Substitutions in a minibinder against tobacco pathogenesis-related protein 1C

The target is the SCP domain of pathogenesis-related protein 1C from Nicotiana tabacum: LDAHNTARADVGVEPLTWDDQVAAYAQNYASQLAADCNLVHSHGQYGENLAWGSGDFLTAAKAVEMWVNEKQYYAHDSNTCAQGQVCGHYTQVVWRNSVRVGCARVQCNNGGYIVSCNY

The starting minibinder has 94 residues: SNEQELTIIVFNPGGESQTIRLTVVDGRVDAEEIKEEFRAIKDESFDPVRDRIIEAADGVRSVRDLINAAQRVAERLRAESEERDFHFVLLLQN

Backbone model:
């Protein structure tokens, strides 16, 4: 949560608040993915950022850091992303219309970890 | 709507990273794109992980396959030496 709100403050967007029901959604879906170590969006009612990391390297804070690092490719004034780059994880983090967030970190079948945040 | 971007961030033991983008179509990845993108890494500190992923790429057809290959490669390199502690992070767009 702190990492999200640090990034949002940097661009003048109001902070998110933690939502236990959104977090439960994230936990349940990440647990489904963990069964065979897959990354697939749930296409549910929430915005969704997903990450997988090898070993125990990926923490929730590090996943957010990776998503926020896309800001280096993003032009806020034009709402554009540098050609050949991806910015959609970062724009979800700082999305003005998001009010709540819930995240989960689940060890997947191969020993790596999935982090899911829903908005 | 069927096409997504997969981001792979690989970390060398020193904490430096290289970022790879792949196109995913209906959950599938192209082994030749994987090889091409990893061959483009110029920093020789990534040579061990690059070579191992390229070697594994022919068996990779899906995001799930790539995740399992990445985990296996990271485990094997770590087992060879503590100085070969590489990490992968995969991010899925859309």
């Amino acid at each position: 949560l702190d990492a999200h709100n640090t990034a949002r403050a940097d661009v003048g967007v109001e902070p998110l608040t933690w939502d236990d029901q959104v977090a439960a959604y994230a936990q349940n879906y990440a647990s489904q993915l963990a069964a065979d170590c897959n990354l697939v969006h749930s296409h549910g009612q929430y915005g969704e950022n997903l990450a997988w990391g090898s070993g125990d390297f990926l923490t929730a804070a590090k996943a957010v850091e990776m998503w926020v690092n896309e800001k280096q490719y993003y032009a806020h004034d034009s709402n554009t992303c540098a050609q050949g780059q991806v910015c959609g994880h970062y724009t979800q983090v700082v999305w003005r219309n998001s009010v709540r967030v819930g995240c989960a970190r689940v060890q997947c079948n191969n020993g790596g970890y999935i982090v899911s945040c829903n908005y | 709507s069927n096409e997504q971007e997969l981001t792979i961030i690989v970390f060398n033991p020193g904490g430096e990273s290289q970022t790879i983008r792949l196109t995913v179509v209906d959950g599938r990845v192209d082994a030749e794109e994987i090889k091409e993108e990893f061959r483009a890494i110029k920093d020789e500190s990534f040579d061990p992980v690059r070579d191992r992923i390229i070697e594994a790429a022919d068996g990779v057809r899906s995001v799930r396959d790539l995740i399992n290959a990445a985990q296996r490669v990271a485990e094997r390199l770590r087992a060879e030496s503590e100085e070969r502690d590489f990490h992968f992070v995969l991010l899925l767009q859309n």

Every structure and outcome here is computed, and none has been measured.

In the starting model, the binder's third strand pairs with the backbone of target Trp52 and Ser54, laying side chains on a largely nonpolar surface formed by target Ala51, Phe57, Leu58, Met66 and Trp67. The binder's third helix covers target Trp52, Asn110 and the stretch from Asp36 to Leu39. Its first two strands reach the target loop bearing Gln85 and Val86. Substitutions always refer to the binder, and each mutant is made from and compared with the incumbent, the best design so far.

1. The substitution p.Arg21His replaces a second-strand arginine that hydrogen-bonds to target Gln85 and rests against Val86. Assuming the binder acquires it, the complex is predicted to be about as stable as before. Histidine keeps the hydrogen bond but gives up target Val86, suggesting that this packing adds little. The starting design remains the incumbent.

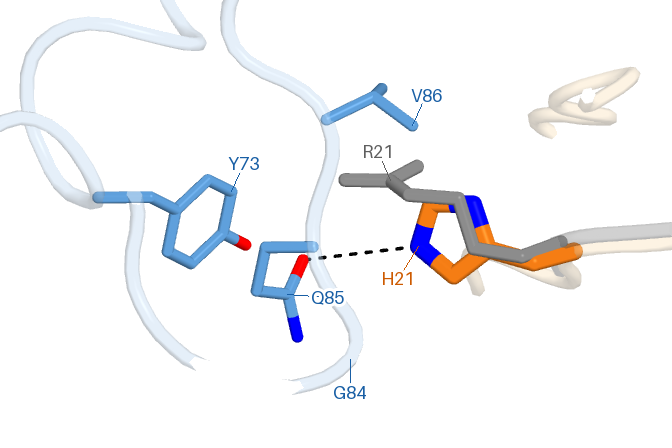
The site of p.Arg21His, with the old side chain in gray, the new one in orange, and target Tyr73, Gly84, Gln85 and Val86 in blue. These views use one predicted model apiece and draw its polar contacts as dashes; some don't hold up in repeat predictions, and the text doesn't count them.

2. In the first strand, p.Glu5Leu replaces a glutamate lying against target Val86. It leaves the binder's modelled hold on the target tighter. Leucine touches the same valine, and a nonpolar side chain probably suits that neighbor better than a carboxylate, which is costly to shield from water. This mutant becomes the incumbent.

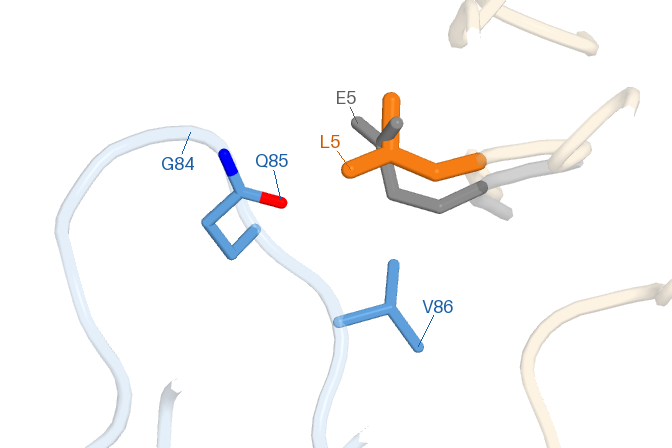
The site of p.Glu5Leu beside target Gly84, Gln85 and Val86.

3. This mutant combines p.Phe88Leu and p.Leu91Glu in the third strand. The phenylalanine touches target Ser54 and bonds to it through the backbone, while the leucine meets target Ala51 and Trp67. Relative to the incumbent, the pair seems to leave predicted complex formation unaffected, and it is not kept. Binder Leu88 preserves the backbone bonds, but Glu91 trades its packing for a place near the like charge of target Glu70. New contacts, including binder Phe11 with target Lys62, may offset that cost.

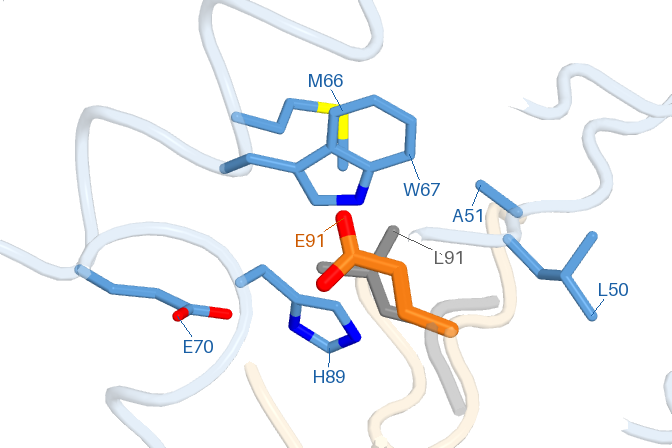
The site of p.Leu91Glu among target Ala51, Met66, Trp67 and Glu70.

4. Here p.Asn68Lys, p.His87Asp and p.Phe88His come together. The old residues respectively hydrogen-bond to target Asn110, lean on Phe57 and pair with Ser54. The computed verdict is a loss. The binder shifts, leaving its Lys68 and His88 only grazing their former partners and its Asp87 near target Asp56. Charge repulsion and lost hydrogen bonds are both plausible causes, and the incumbent stands.

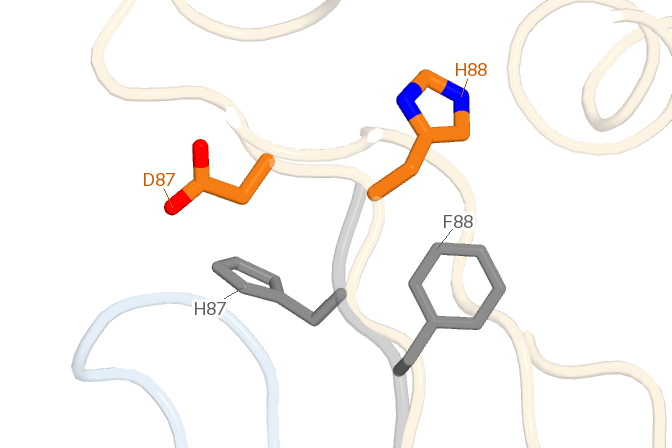
The sites of p.Phe88His and p.His87Asp, with the old binder laid onto the new pose.

5. The substitution p.Ile67Val shortens a third-helix residue nestled against target Cys37, Asn38, Leu39 and Trp52, while p.His87Tyr enlarges a ring touching target Phe57. If the binder acquires both, the complex is expected to be less stable. The tyrosine still meets target Phe57, but the valine reaches only Trp52. Lost helix packing is the likelier cause, though the pair does not isolate it. Neither is kept.

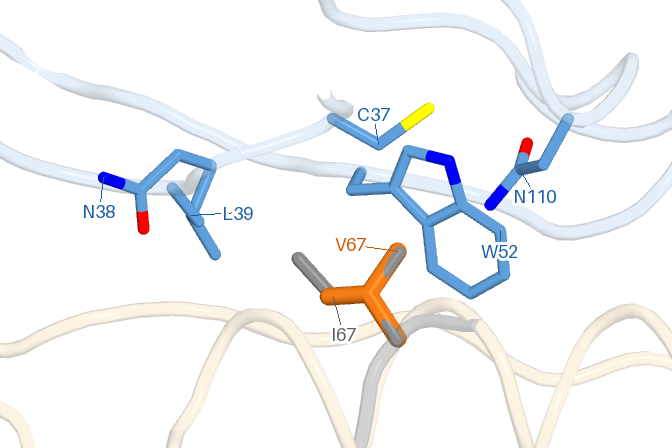
The site of p.Ile67Val with target Cys37, Asn38, Leu39 and Trp52.

6. In a binder loop, p.Pro13Ala replaces a proline with no lasting target contact. It leaves the predicted hold about as it was. Alanine makes no steady contact either, and the rigidity of proline appears dispensable here. The incumbent is unchanged.

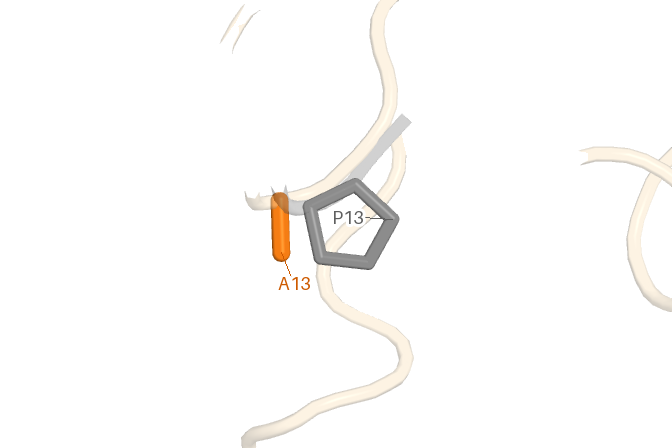
The site of p.Pro13Ala, with no target residue near enough to draw.

7. This mutant carries p.Gly27Gln, p.Gln71Glu and p.Glu83Asp. Of the old residues, only the third-helix glutamine engages the target, touching its Trp52 and Asn110 and bonding to the backbone of its Gly55 and Asn110. Relative to the incumbent, the trio seems to favor complex formation slightly in the model. Binder Gln27 now hydrogen-bonds to target Asn38 and touches Val40. Binder Glu71 keeps its packing but loses the bond to target Asn110, and binder Asp83 stays out of contact. The new reach of loop position 27 may explain the gain, but all three are carried forward together.

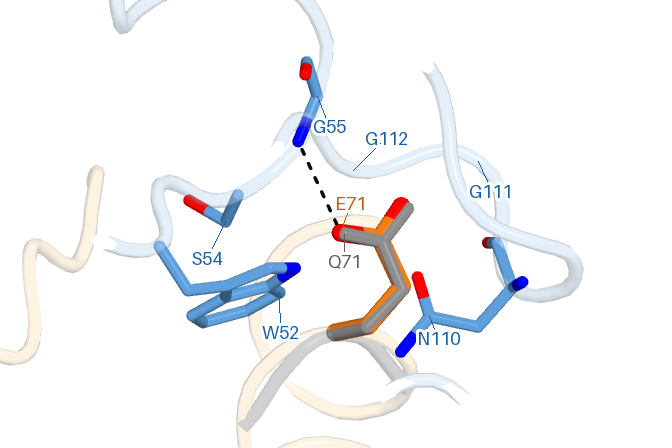
The site of p.Gln71Glu near target Trp52, Gly55 and Asn110.

8. The substitutions p.Glu71Thr, p.Phe88Leu and p.Leu90Val alter the glutamate that meets target Trp52, Gly55 and Asn110, and the strand residues paired with target Ser54 and Trp52. The predicted verdict is a loss. Strand pairing survives, and the valine adds contact with target Leu39. The threonine bonds to target Asn110 but lets go of Trp52 and Gly55, so it may be too short for this position. None is kept.

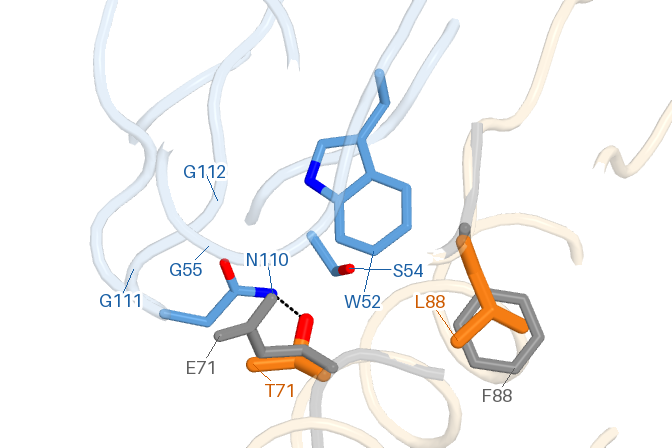
The sites of p.Glu71Thr and p.Phe88Leu with target Trp52, Ser54, Gly55 and Asn110.

9. Next, p.Ile9Val changes a first-strand residue touching target Met66, and p.Val89Gln changes a third-strand residue seated on target Phe57 and Leu58. Assuming the binder acquires both, the complex is predicted to be far less stable. Both positions keep their partners, and the glutamine also reaches target Met66. Contact alone is apparently not enough: an amide on this nonpolar patch probably sheds water without gaining hydrogen bonds in return. The shortening at position 9 may contribute too, and the incumbent stands.

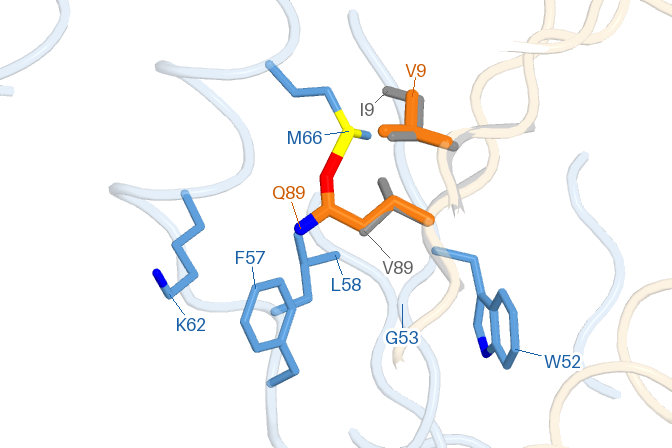
The sites of p.Val89Gln and p.Ile9Val with target Phe57, Leu58 and Met66.

10. In the third helix, p.Arg64Ile accompanies p.Ile67Phe. The arginine forms a salt bridge with target Asp36 and touches Asn38, while the old isoleucine lies against target Cys37, Asn38, Leu39 and Trp52. The pair leaves the modelled hold much looser. The salt bridge disappears, the phenylalanine misses target Asn38, and binder Leu92 loses its grip on target His41. Lost charge pairing and extra bulk may both be responsible. Neither is kept.

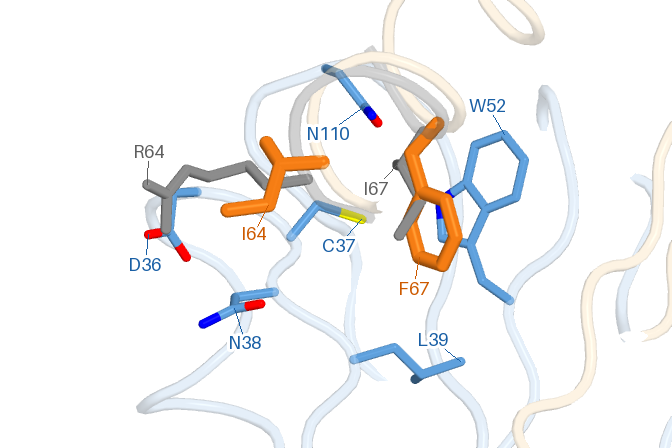
The sites of p.Ile67Phe and p.Arg64Ile with target Asp36, Cys37, Asn38, Leu39 and Trp52.

11. This mutant joins p.Arg76Ala, at a third-helix position without steady target contact, to p.Leu91Glu, where leucine now touches target Ala51, Met66 and Trp67. Relative to the incumbent, the pair is predicted to disfavor complex formation. The glutamate retains only target Ala51 and again sits near Glu70. Repulsion and lost packing could explain this, but mutant 3 tolerates the same glutamate, so the background or the loss of binder Arg76 probably matters as well. The incumbent stays.

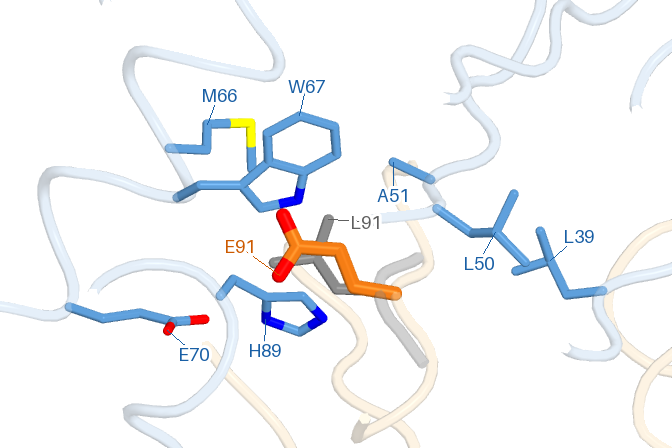
The site of p.Leu91Glu with target Ala51, Met66, Trp67, Glu70 and His89.

12. The substitutions p.Ile67Met and p.Leu90Asp change two residues covering target Trp52, the isoleucine also spanning target Cys37 to Leu39. The computed verdict is a loss. Methionine lacks the contact with target Asn38, while aspartate keeps both the backbone bond and the contact with Trp52. A charge against that aromatic ring is probably unfavorable, though the flexible methionine may share the cost. Both are dropped.

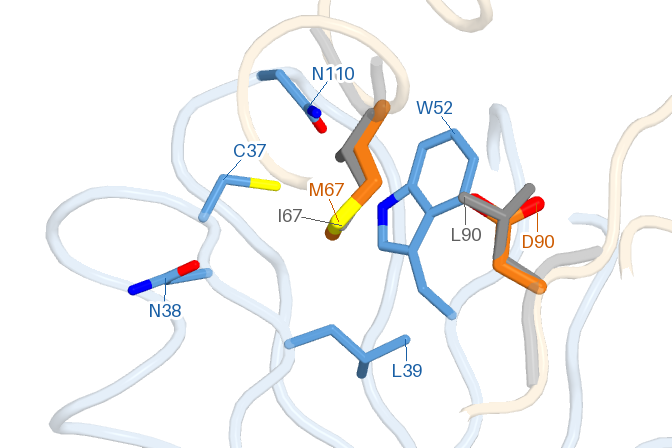
The sites of p.Ile67Met and p.Leu90Asp with target Cys37, Asn38, Leu39 and Trp52.

13. Here p.Ile9Met, facing target Met66, accompanies p.Ile67Val, facing target Cys37, Asn38, Leu39 and Trp52. Should the binder acquire both, the complex is expected to be less stable. The new methionine keeps its partner, while the valine again touches only target Trp52. The echo of mutant 5 strengthens the inference that valine is too small here. The incumbent is retained.

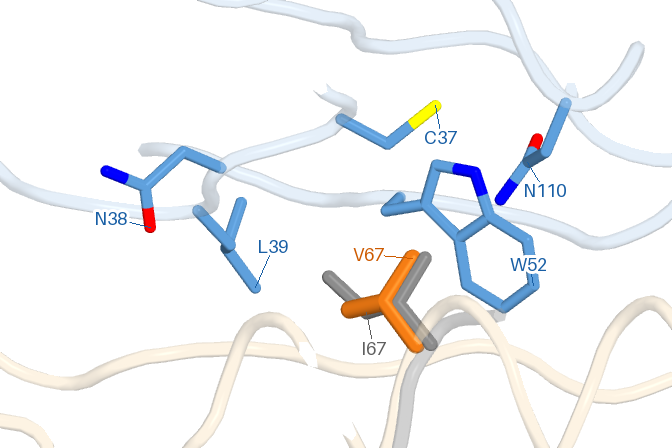
The site of p.Ile67Val beside target Cys37, Asn38, Leu39, Trp52 and Asn110.

14. The substitutions p.Glu3Val, in the first strand, and p.Gly59Arg, in the second helix, replace residues with no persistent target contact. Together they leave the predicted hold tighter. Neither new residue engages the target, so contacts do not explain the result. Valine generally suits strands, and arginine suits helices better than glycine does, which makes a steadier binder fold one possibility. This mutant becomes the incumbent.

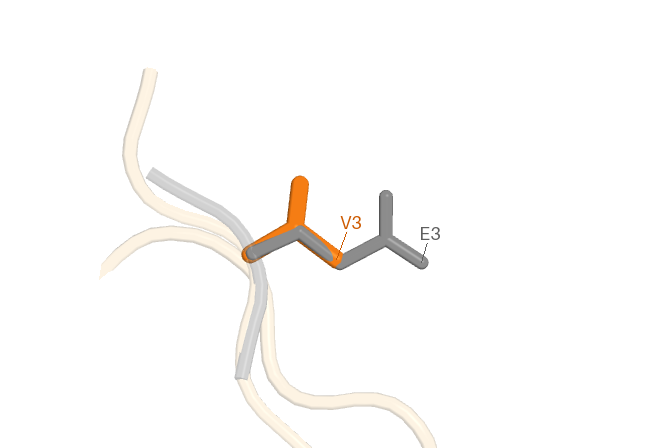
The site of p.Glu3Val, with no target residue close enough to show.

15. In the first strand, p.Val10Ile enlarges a residue that has no steady partner on the target. Relative to the incumbent, it seems to leave computed complex formation unaffected. Isoleucine also stays out of contact and probably serves the strand much as valine does. It is not carried forward.

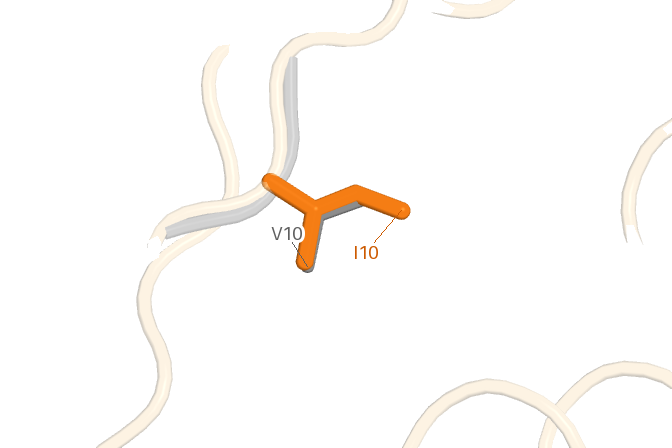
The site of p.Val10Ile, with no target residue near enough to appear.

16. On its own, p.Arg64Thr replaces the arginine that touches target Asn38 and pairs its charge with Asp36. The predicted verdict is a loss. Threonine hydrogen-bonds to target Asn38, but the salt bridge is gone, and binder Ile67 slips off target Asn38 and Leu39. In keeping with mutant 10, arginine appears to supply both a complementary charge and support for nearby packing. The incumbent stands.

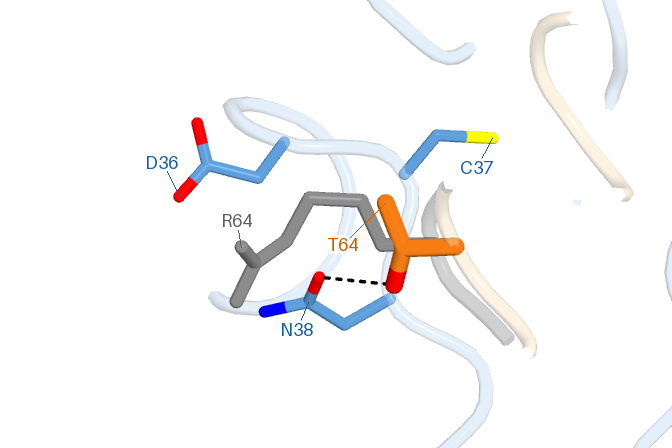
The site of p.Arg64Thr with target Asp36, Cys37 and Asn38.

The best design is mutant 14, which carries p.Glu3Val, p.Glu5Leu, p.Gly27Gln, p.Gly59Arg, p.Gln71Glu and p.Glu83Asp. It is predicted to be far better than the start, and its interface is modelled with confidence.

Its sequence is: SNVQLLTIIVFNPGGESQTIRLTVVDQRVDAEEIKEEFRAIKDESFDPVRDRIIEAADRVRSVRDLINAAERVAERLRAESEDRDFHFVLLLQN

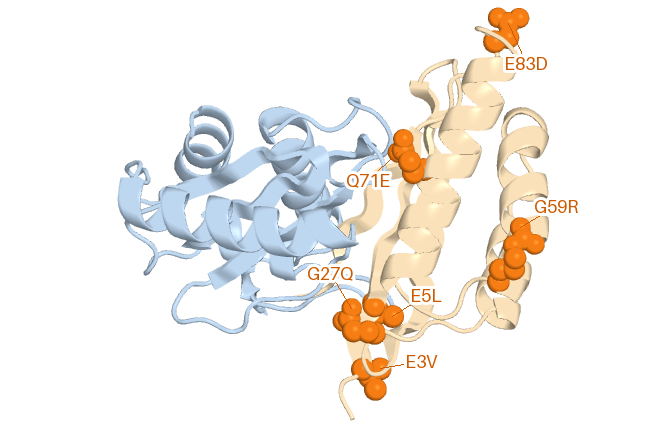
The whole final complex, with the target in pale blue, the binder in pale orange, and side chains that differ from the start as orange spheres.

Against this target, the predictions favor a binder strand that pairs with target Ser54 and Trp52 through positions 88 and 90 and presents nonpolar side chains: Val89 on target Phe57, Leu58 and Met66, Leu90 on target Trp52 and, less certainly, Leu91 on target Ala51 and Trp67. On the binder helix they favor Arg64 opposite target Asp36, a side chain of isoleucine's size and shape at 67, and one at 71 long enough to reach target Trp52 and Gly55. Leucine is preferred to glutamate at position 5, against target Val86. Binder Gln27, Val3 and Arg59 have support only as members of their groups.

The predictions argue against giving up the salt bridge. On the evidence of combined substitutions, they also discourage reshaping position 67, putting polar side chains at 89 or 90, disturbing the strand pairing, and placing acidic residues near target Asp56 or, more tentatively, Glu70.